The target was a DUF2288 domain-containing protein from Gammaproteobacteria, with this sequence: MTIDNDDTLSIHDKINRETARIPWAELATHFAAGHLITVSSELDLIDVAQALAKDNTAHFQAWIGSGQVMSTSDSQAIEWQADNKELWAVVIKPWILVQPVK

The starting design was a 90-residue minibinder: SVYEKIRRIRRLMGEPSRERFQEILNIFFEILEEVLEEYIEDEEERRIVRRFFLGLLMKFNQMIQNPEVSNEEINREVRELIEVVRELMQ

Predicted starting complex, target first:
């Protein structure tokens, strides 16, 4: 069986390629502007970004309601600034979706 | 219709509770879908509006979940969200 994960460059694959590992210091101004969205470690960051890019409101409704996707909180910012935490980040304008690097 | 859903939201605002604010949040998701389908034909504009409004709903949910935010503050936010919806319908 041939697995071809690049026979069409899907939105998922494009988002995966554009996801970057970024220290908090580079994200702090975007947090201050209110543009950071935290994605729970229970979710795949790329799946969430794909849903946002594809206008999939139903998935976002569930994730927002359960708190798995949220505007980055002040307490998260304080915690991450203390260690200059590295985060996975992907831009879906005007938002930056972030998830802590394990 | 969007107008019927706004009237439903206004009734829930009259007896505010966190459970009712959760119901209001769900109604706003229904409203978003209707507004995008009925009032915005350009696909790029739909994408921009969807992302903008989802951001507002994330912040609204965080207000609902924060016990230090009063029900009156949350009701004020509901009025602001209704005004955004009305602007999108024009």
């Amino acid at each position: 069986m041939t697995i071809d994960n690049d026979d069409t460059l899907s939105i998922h694959d494009k988002i995966n390629r554009e996801t970057a590992r970024i220290p908090w210091a580079e994200l702090a101004t975007h947090f201050a502007a209110g543009h950071l969205i935290t994605v729970s470690s229970e979710l795949d960051l790329i799946d969430v970004a794909q849903a946002l890019a594809k206008d999939n409101t139903a998935h976002f409704q569930a994730w927002i309601g359960s708190g798995q996707v949220m505007s980055t909180s002040d307490s998260q910012a304080i915690e991450w600034q203390a260690d200059n935490k590295e985060l996975w980040a992907v831009v879906i304008k005007p938002w930056i979706l972030v998830q802590p690097v394990k | 219709s969007v107008y019927e859903k706004i009237r439903r939201i206004r009734r829930l605002m009259g007896e505010p509770s966190r459970e009712r604010f959760q119901e209001i949040l769900n109604i706003f998701f229904e409203i978003l879908e209707e507004v995008l389908e009925e009032y915005i034909e350009d696909e790029e504009e739909r994408r921009i509006v969807r992302r903008f409004f989802l951001g507002l709903l994330m912040k609204f949910n965080q207000m609902i979940q924060n016990p230090e935010v009063s029900n009156e503050e949350i009701n004020r936010e509901v009025r602001e969200l209704i005004e955004v919806v009305r602007e999108l319908m024009q």

The site combined a helical stretch of the target (T57, F60, Q61, I64, G65), neighboring strands (I37, V69, M70, S71, I92, W95) and loops carrying D55, K93 and P94. The binder met it with helices 2 and 3. Binder F29 and M58 lay against largely nonpolar surface, while binder R50 and R51 reached the loops.

All structures and binding changes described here came from computation, and none was observed in an experiment. Each mutant was made from, and compared with, the best design up to that point, called the incumbent.

## Mutant 1: L32R and E33N

Both substitutions were in binder helix 2, where L32 had no lasting target contact and E33 grazed target T57. The calculation strongly disfavored the pair.

R32 formed a salt bridge with target D55 and a hydrogen bond to T57, while N33 made no steady contact. Meanwhile, binder R50 lost its own bond to T57, and binder F29 left target I64. The new arginine may have displaced existing interactions, though neither substitution was tested alone.

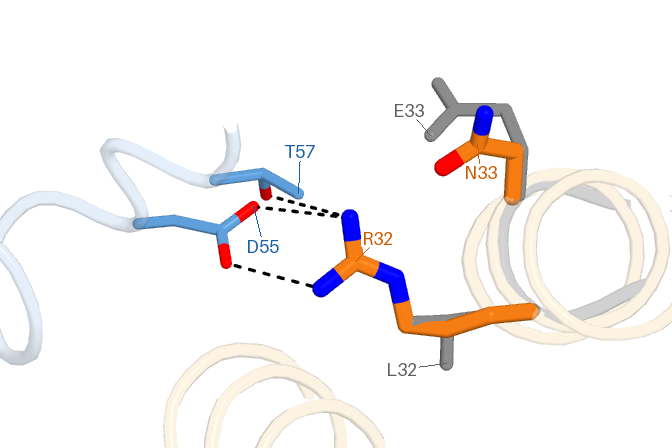
L32R and E33N near target D55 and T57, with the old binder overlaid on the new pose (in all close-ups, old side chains are gray, new ones orange and target residues blue). Only one of the repeated predictions is pictured each time, with dashes for its possible hydrogen bonds; only those that persist from model to model count as bonds in the text.

## Mutant 2: I48E and F52M

In binder helix 3, I48 had no persistent contact with the target, and F52 only brushed target W95. The predicted effect was positive, and this mutant became the incumbent.

Neither new residue touched the target steadily, although binder R47 now packed against target D55. Glutamate and methionine both suit helices and might have helped indirectly, but the contacts did not reveal which mattered.

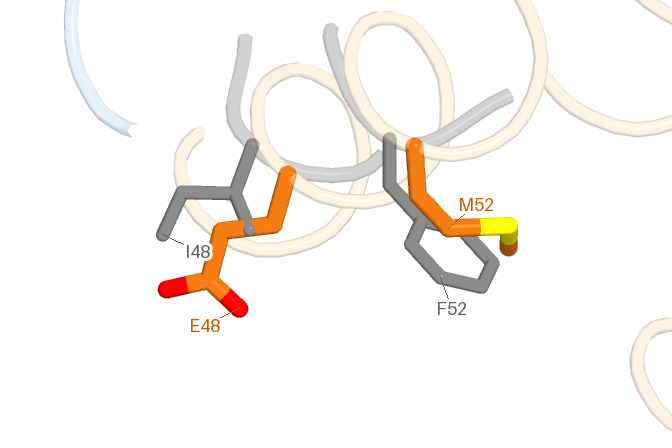
I48E and F52M, with no target residue close enough to draw.

## Mutant 3: L54Q

Binder L54, in helix 3, rested against the ring of target F60. With glutamine there, the mutant was expected to be a much weaker binder, and it was dropped.

Q54 touched target L52, T57 and F60 and hydrogen-bonded to T57. However, binder R47 came away from target D55, and binder R51 lost its salt bridge to that residue. The amide probably could not reproduce leucine's fit against the ring, despite touching more neighbors.

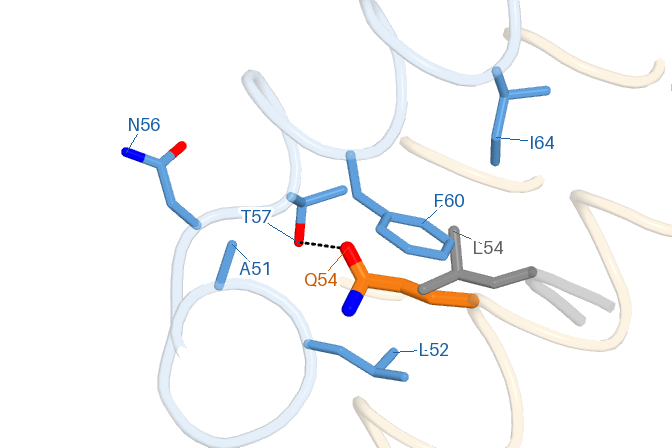
L54Q among target L52, T57, F60 and I64.

## Mutant 4: N26Y and Q62T

N26, in binder helix 2, hydrogen-bonded to target Q61. Q62, in binder helix 3, lay against target M70 and S71 and bonded to the S71 backbone. Together the substitutions were predicted to diminish binding sharply.

Y26 packed against target Q61 without the hydrogen bond. The shorter T62 kept the bond to S71 but no longer reached M70, which binder M58 also lost. Poorer coverage of that methionine was one plausible cause, as was the loss of binder R51's salt bridge to target D55.

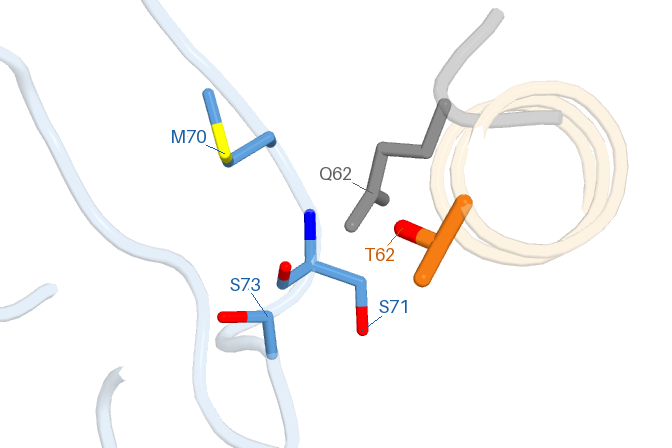
Q62T beside target M70, S71 and S73.

## Mutant 5: L57I and Q62F

Binder L57, in helix 3, made only glancing contact with target I64, while binder Q62 met M70 and S71. The predicted effect was strongly negative.

No reliable bound structure emerged, so new contacts could not be assigned. Isoleucine branches close to the backbone and is less comfortable in a helix than leucine, and phenylalanine has no side-chain group to bond with S71. Either could have contributed.

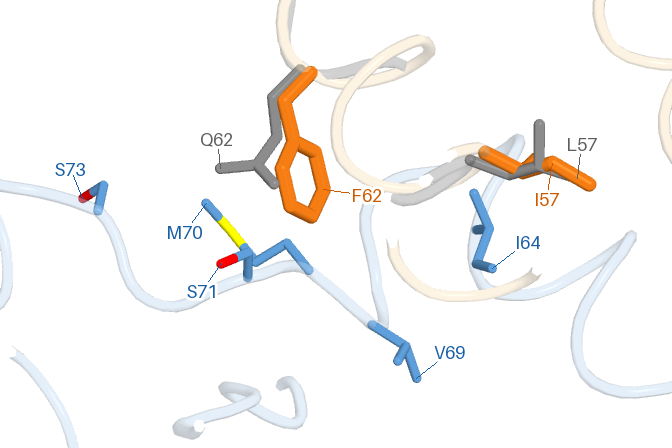
L57I and Q62F overlaid on the incumbent's pose, near target I64, V69, M70, S71 and S73.

## Mutant 6: N61Q

Binder N61, in helix 3, touched target I64 and hydrogen-bonded to its backbone. Lengthening it by one methylene was predicted to boost binding, and the mutant took over as incumbent, retaining I48E and F52M.

The new glutamine bonded to the backbones of both target I64 and G65 and packed against I64 and M70. Carbonyls near the end of a helix often lack partners, and the longer amide probably reached them more easily. Binder L25 also settled against I64, and the backbones of binder M58 and K59 bonded to target S71. These gains apparently outweighed the hydrogen bonds given up by binder N26 and Q62.

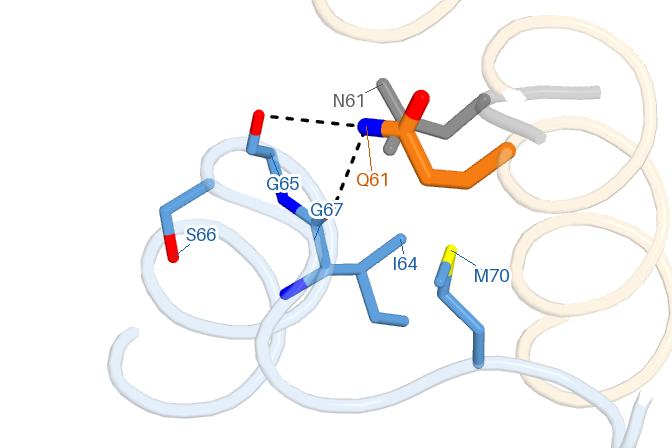
N61Q beside target I64, G65, S66, G67 and M70.

## Mutant 7: R47M

R47, in binder helix 3, lay against target D55. The methionine version was heavily disfavored by the calculation.

M47 no longer packed against D55 and only skimmed target A53. Methionine is long and flexible like arginine but uncharged, so the result suggested that a positive charge mattered beside this acidic loop residue.

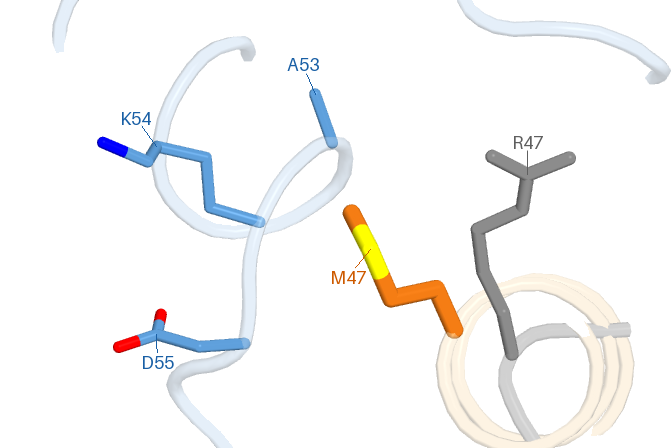
R47M near target A53, K54 and D55.

## Mutant 8: G55I and Q65Y

In binder helix 3, G55 sat just within reach of target S71 and W95, and Q65 leaned on target M70. The double mutant was expected to bind far more weakly.

I55 packed against W95, while Y65 touched target G67 and M70 and bonded to the G65 backbone. Yet helix 2 loosened: binder L25, F29 and E33 lost their respective contacts with target I64, F60 and T57. The added bulk at one or both positions may have tilted the binder away from the target helix.

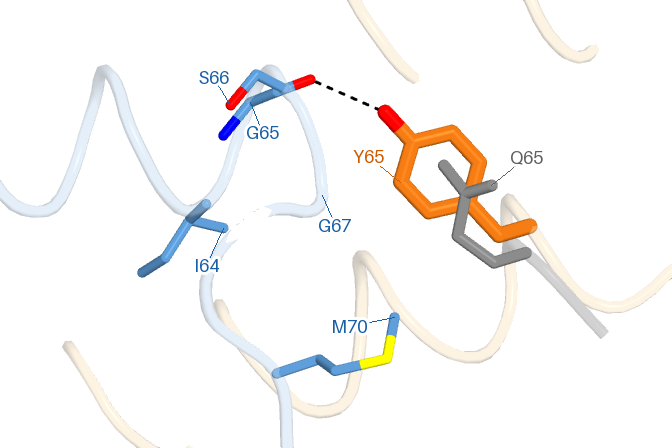
Q65Y beside target I64, G65, S66, G67 and M70.

## Mutant 9: L54N and K59R

Binder L54 packed against target F60, and binder K59, further along helix 3, bonded through its backbone to target S71. A large drop in binding was predicted for this combination.

The complex could not be modelled with confidence. Arginine kept the charge at position 59, whereas asparagine placed a short polar group beside F60. Given the L54Q result, L54N was the likelier cause, though K59R could not be cleared.

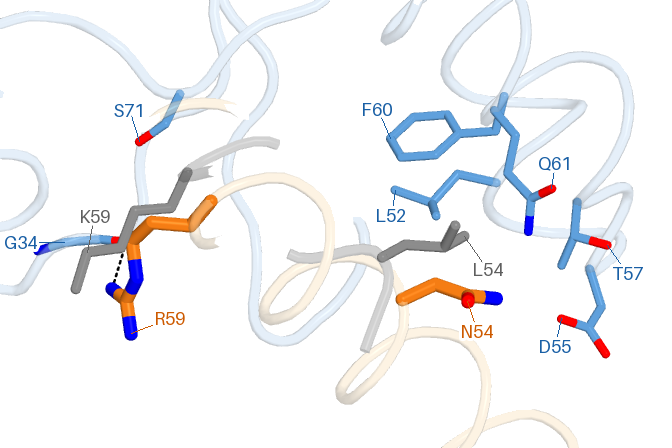
L54N and K59R with target G34, L52, D55, T57, F60, Q61 and S71.

## Mutant 10: L54I

Here binder L54, the partner of target F60, was exchanged for its isomer. The predicted effect was markedly negative.

I54 still touched F60, but binder F29 lost target F60 and I64, and binder L25 also left I64. Hydrogen bonds regained by binder N26 and Q62 evidently did not compensate. With glutamine, asparagine and isoleucine all in disfavored mutants, the position seemed to need leucine's shape as well as its hydrophobicity.

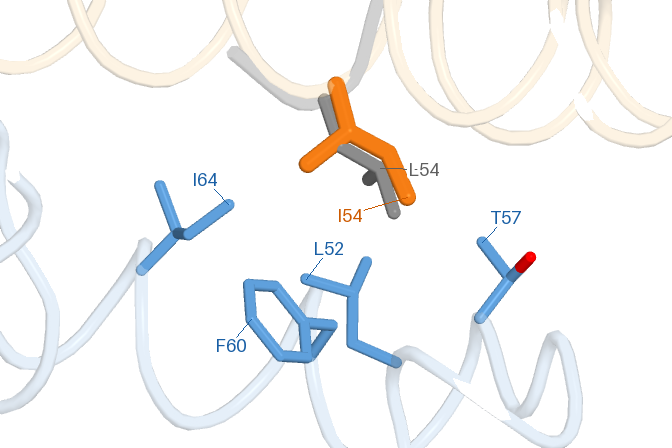
L54I among target L52, T57, F60 and I64.

## Mutant 11: M58L

Binder M58, in helix 3, nestled among target I37, I64, V69 and M70 and shared a backbone hydrogen bond with S71. Leucine in its place was predicted to diminish binding greatly.

L58 touched the same nonpolar residues but lost the backbone bond, and binder L25 and F29 gave up the same contacts as in L54I. An unbranched, flexible methionine probably let the helix sit in a way that the branched leucine could not.

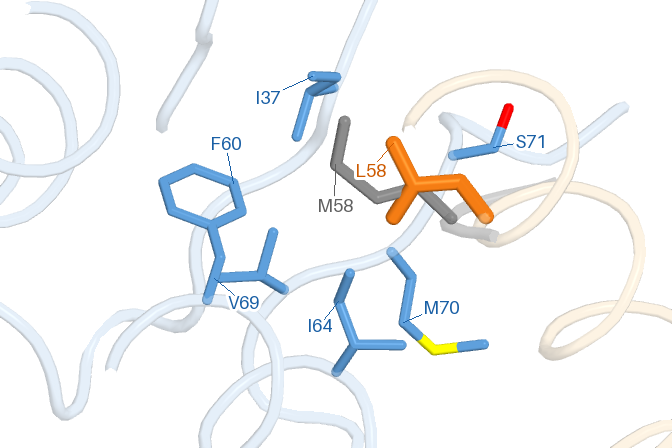
M58L among target I37, F60, I64, V69, M70 and S71.

## Mutant 12: R47N

Binder R47, which packed against target D55, was replaced with a short polar residue. The calculation disfavored this mutant, though less severely than R47M.

N47 barely reached D55, and binder R51 picked up a contact with target L52. Asparagine may have suited the polar surroundings better than methionine, but neither supplied arginine's charge.

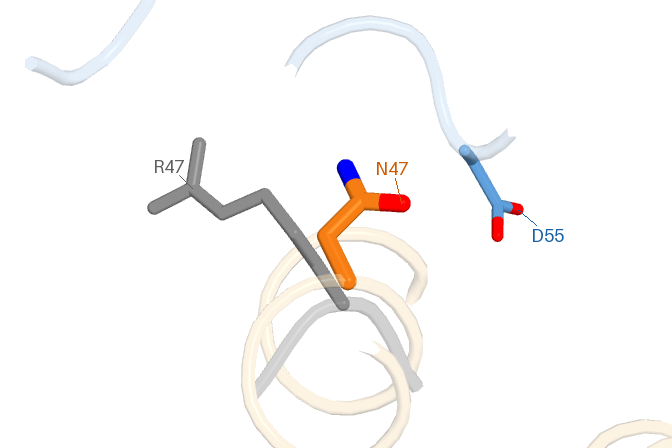
R47N near target D55.

## Mutant 13: F29T

F29, in binder helix 2, spread across target T57, F60, Q61 and I64. The threonine mutant was expected to be a far weaker binder.

No dependable pose was found for it. A small, partly polar side chain presumably could not cover the face of the target helix as the aromatic ring had.

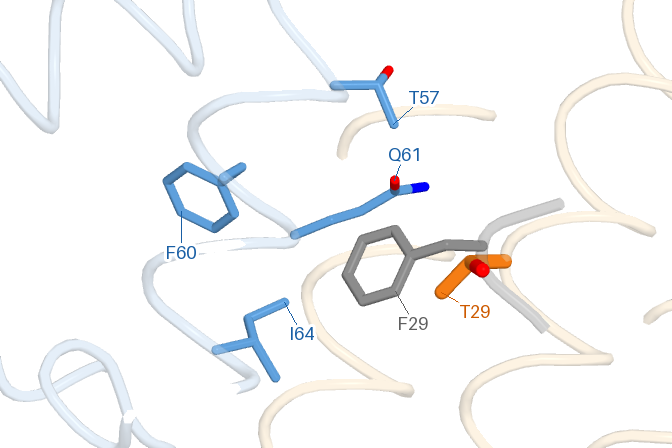
F29T facing target T57, F60, Q61 and I64.

## Mutant 14: M52E

Binder M52, carried since mutant 2, lay at the fringe of target W95. Glutamate at this helix 3 position had a large negative predicted effect.

E52 grazed W95 just as methionine had, so the contacts offered no explanation. Possibly the position, previously held by phenylalanine and methionine, was too sheltered for a charge.

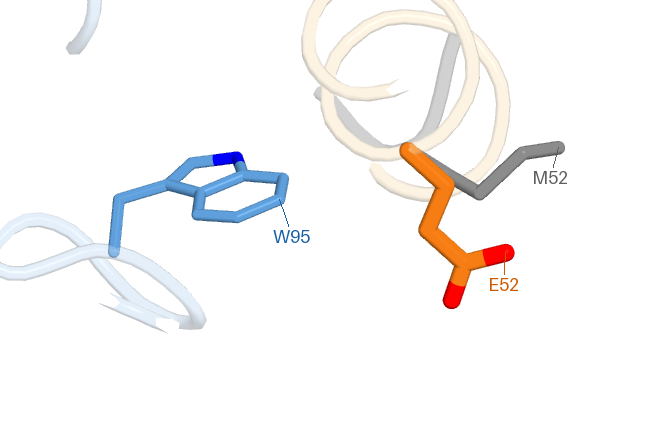
M52E near target W95.

## Mutant 15: M58F and Q62S

Binder M58 filled the patch formed by target I37, I64, V69 and M70, while binder Q62 lay along target M70, S71 and S73. These substitutions were predicted to weaken binding substantially.

F58 gained target F60 and W95 but lost M70, and S62 scarcely touched M70 or S71. The backbone bonds from binder positions 58 and 59 to S71 disappeared, as did that from binder R51 to W95. The rigid ring may have shifted the helix, but the shortened side chain at 62 could equally have been responsible.

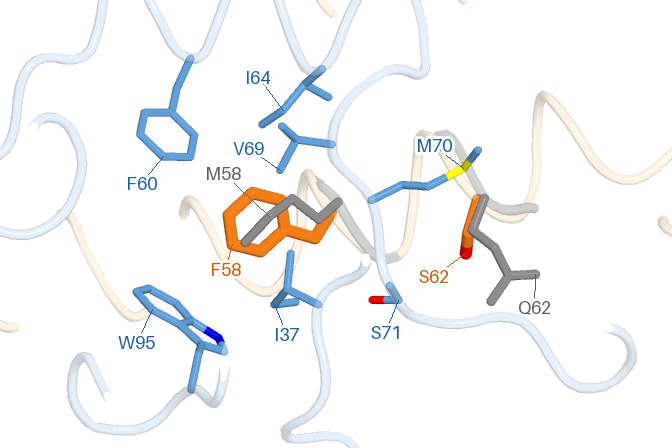
M58F and Q62S with target I37, F60, I64, V69, M70, S71 and W95.

## Mutant 16: L81I

L81, in binder helix 4, had no steady contact with the target. Isoleucine was favored by the calculation, making this mutant the incumbent.

I81 made no steady target contact either. Altered packing within the binder might have supported the binding helices, but the interface gave no direct reason.

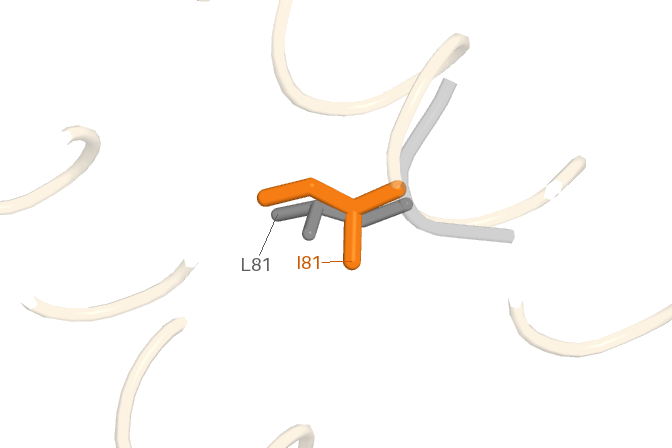
L81I, with no target residue near enough to show.

## The final design

The best design overall carried I48E, F52M, N61Q and L81I. It had a confidently modelled interface and was expected to be a much stronger binder than the starting design.

Its sequence was: SVYEKIRRIRRLMGEPSRERFQEILNIFFEILEEVLEEYIEDEEERREVRRMFLGLLMKFQQMIQNPEVSNEEINREVREIIEVVRELMQ

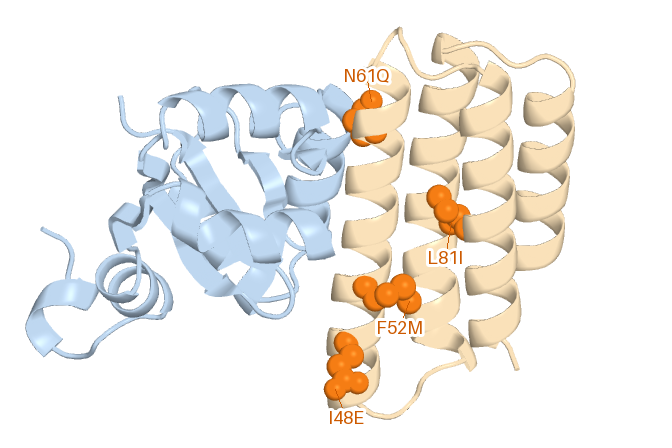
The final complex, with the target in pale blue, the binder in pale orange and the side chains that differ from the start as orange spheres.

## What the target wanted

The predictions favored a closely fitted nonpolar center: an aromatic ring at binder position 29 over target F60, Q61 and I64, leucine at 54 against F60, and methionine at 58 among I37, I64, V69 and M70. Binder L25 added cover for I64.

At one edge, they favored arginine at binder position 47. In the final model, it and binder R51 formed salt bridges with target D55, and R51 also hydrogen-bonded to target K93 and W95. At the other edge, they favored glutamine at binder position 61, long enough to reach the backbone of target I64 and G65. Binder Q62 and Q65 covered target M70, although they were only ever changed alongside other residues.

The calculations argued against shrinking binder F29, reshaping L54 or M58, removing the charge of R47 and placing an acid at position 52. Added contacts did not rescue mutants that disturbed the existing packing. Of the substitutions retained, only N61Q made steady contact with the target, so the predictions also favored attention to residues outside the direct interface.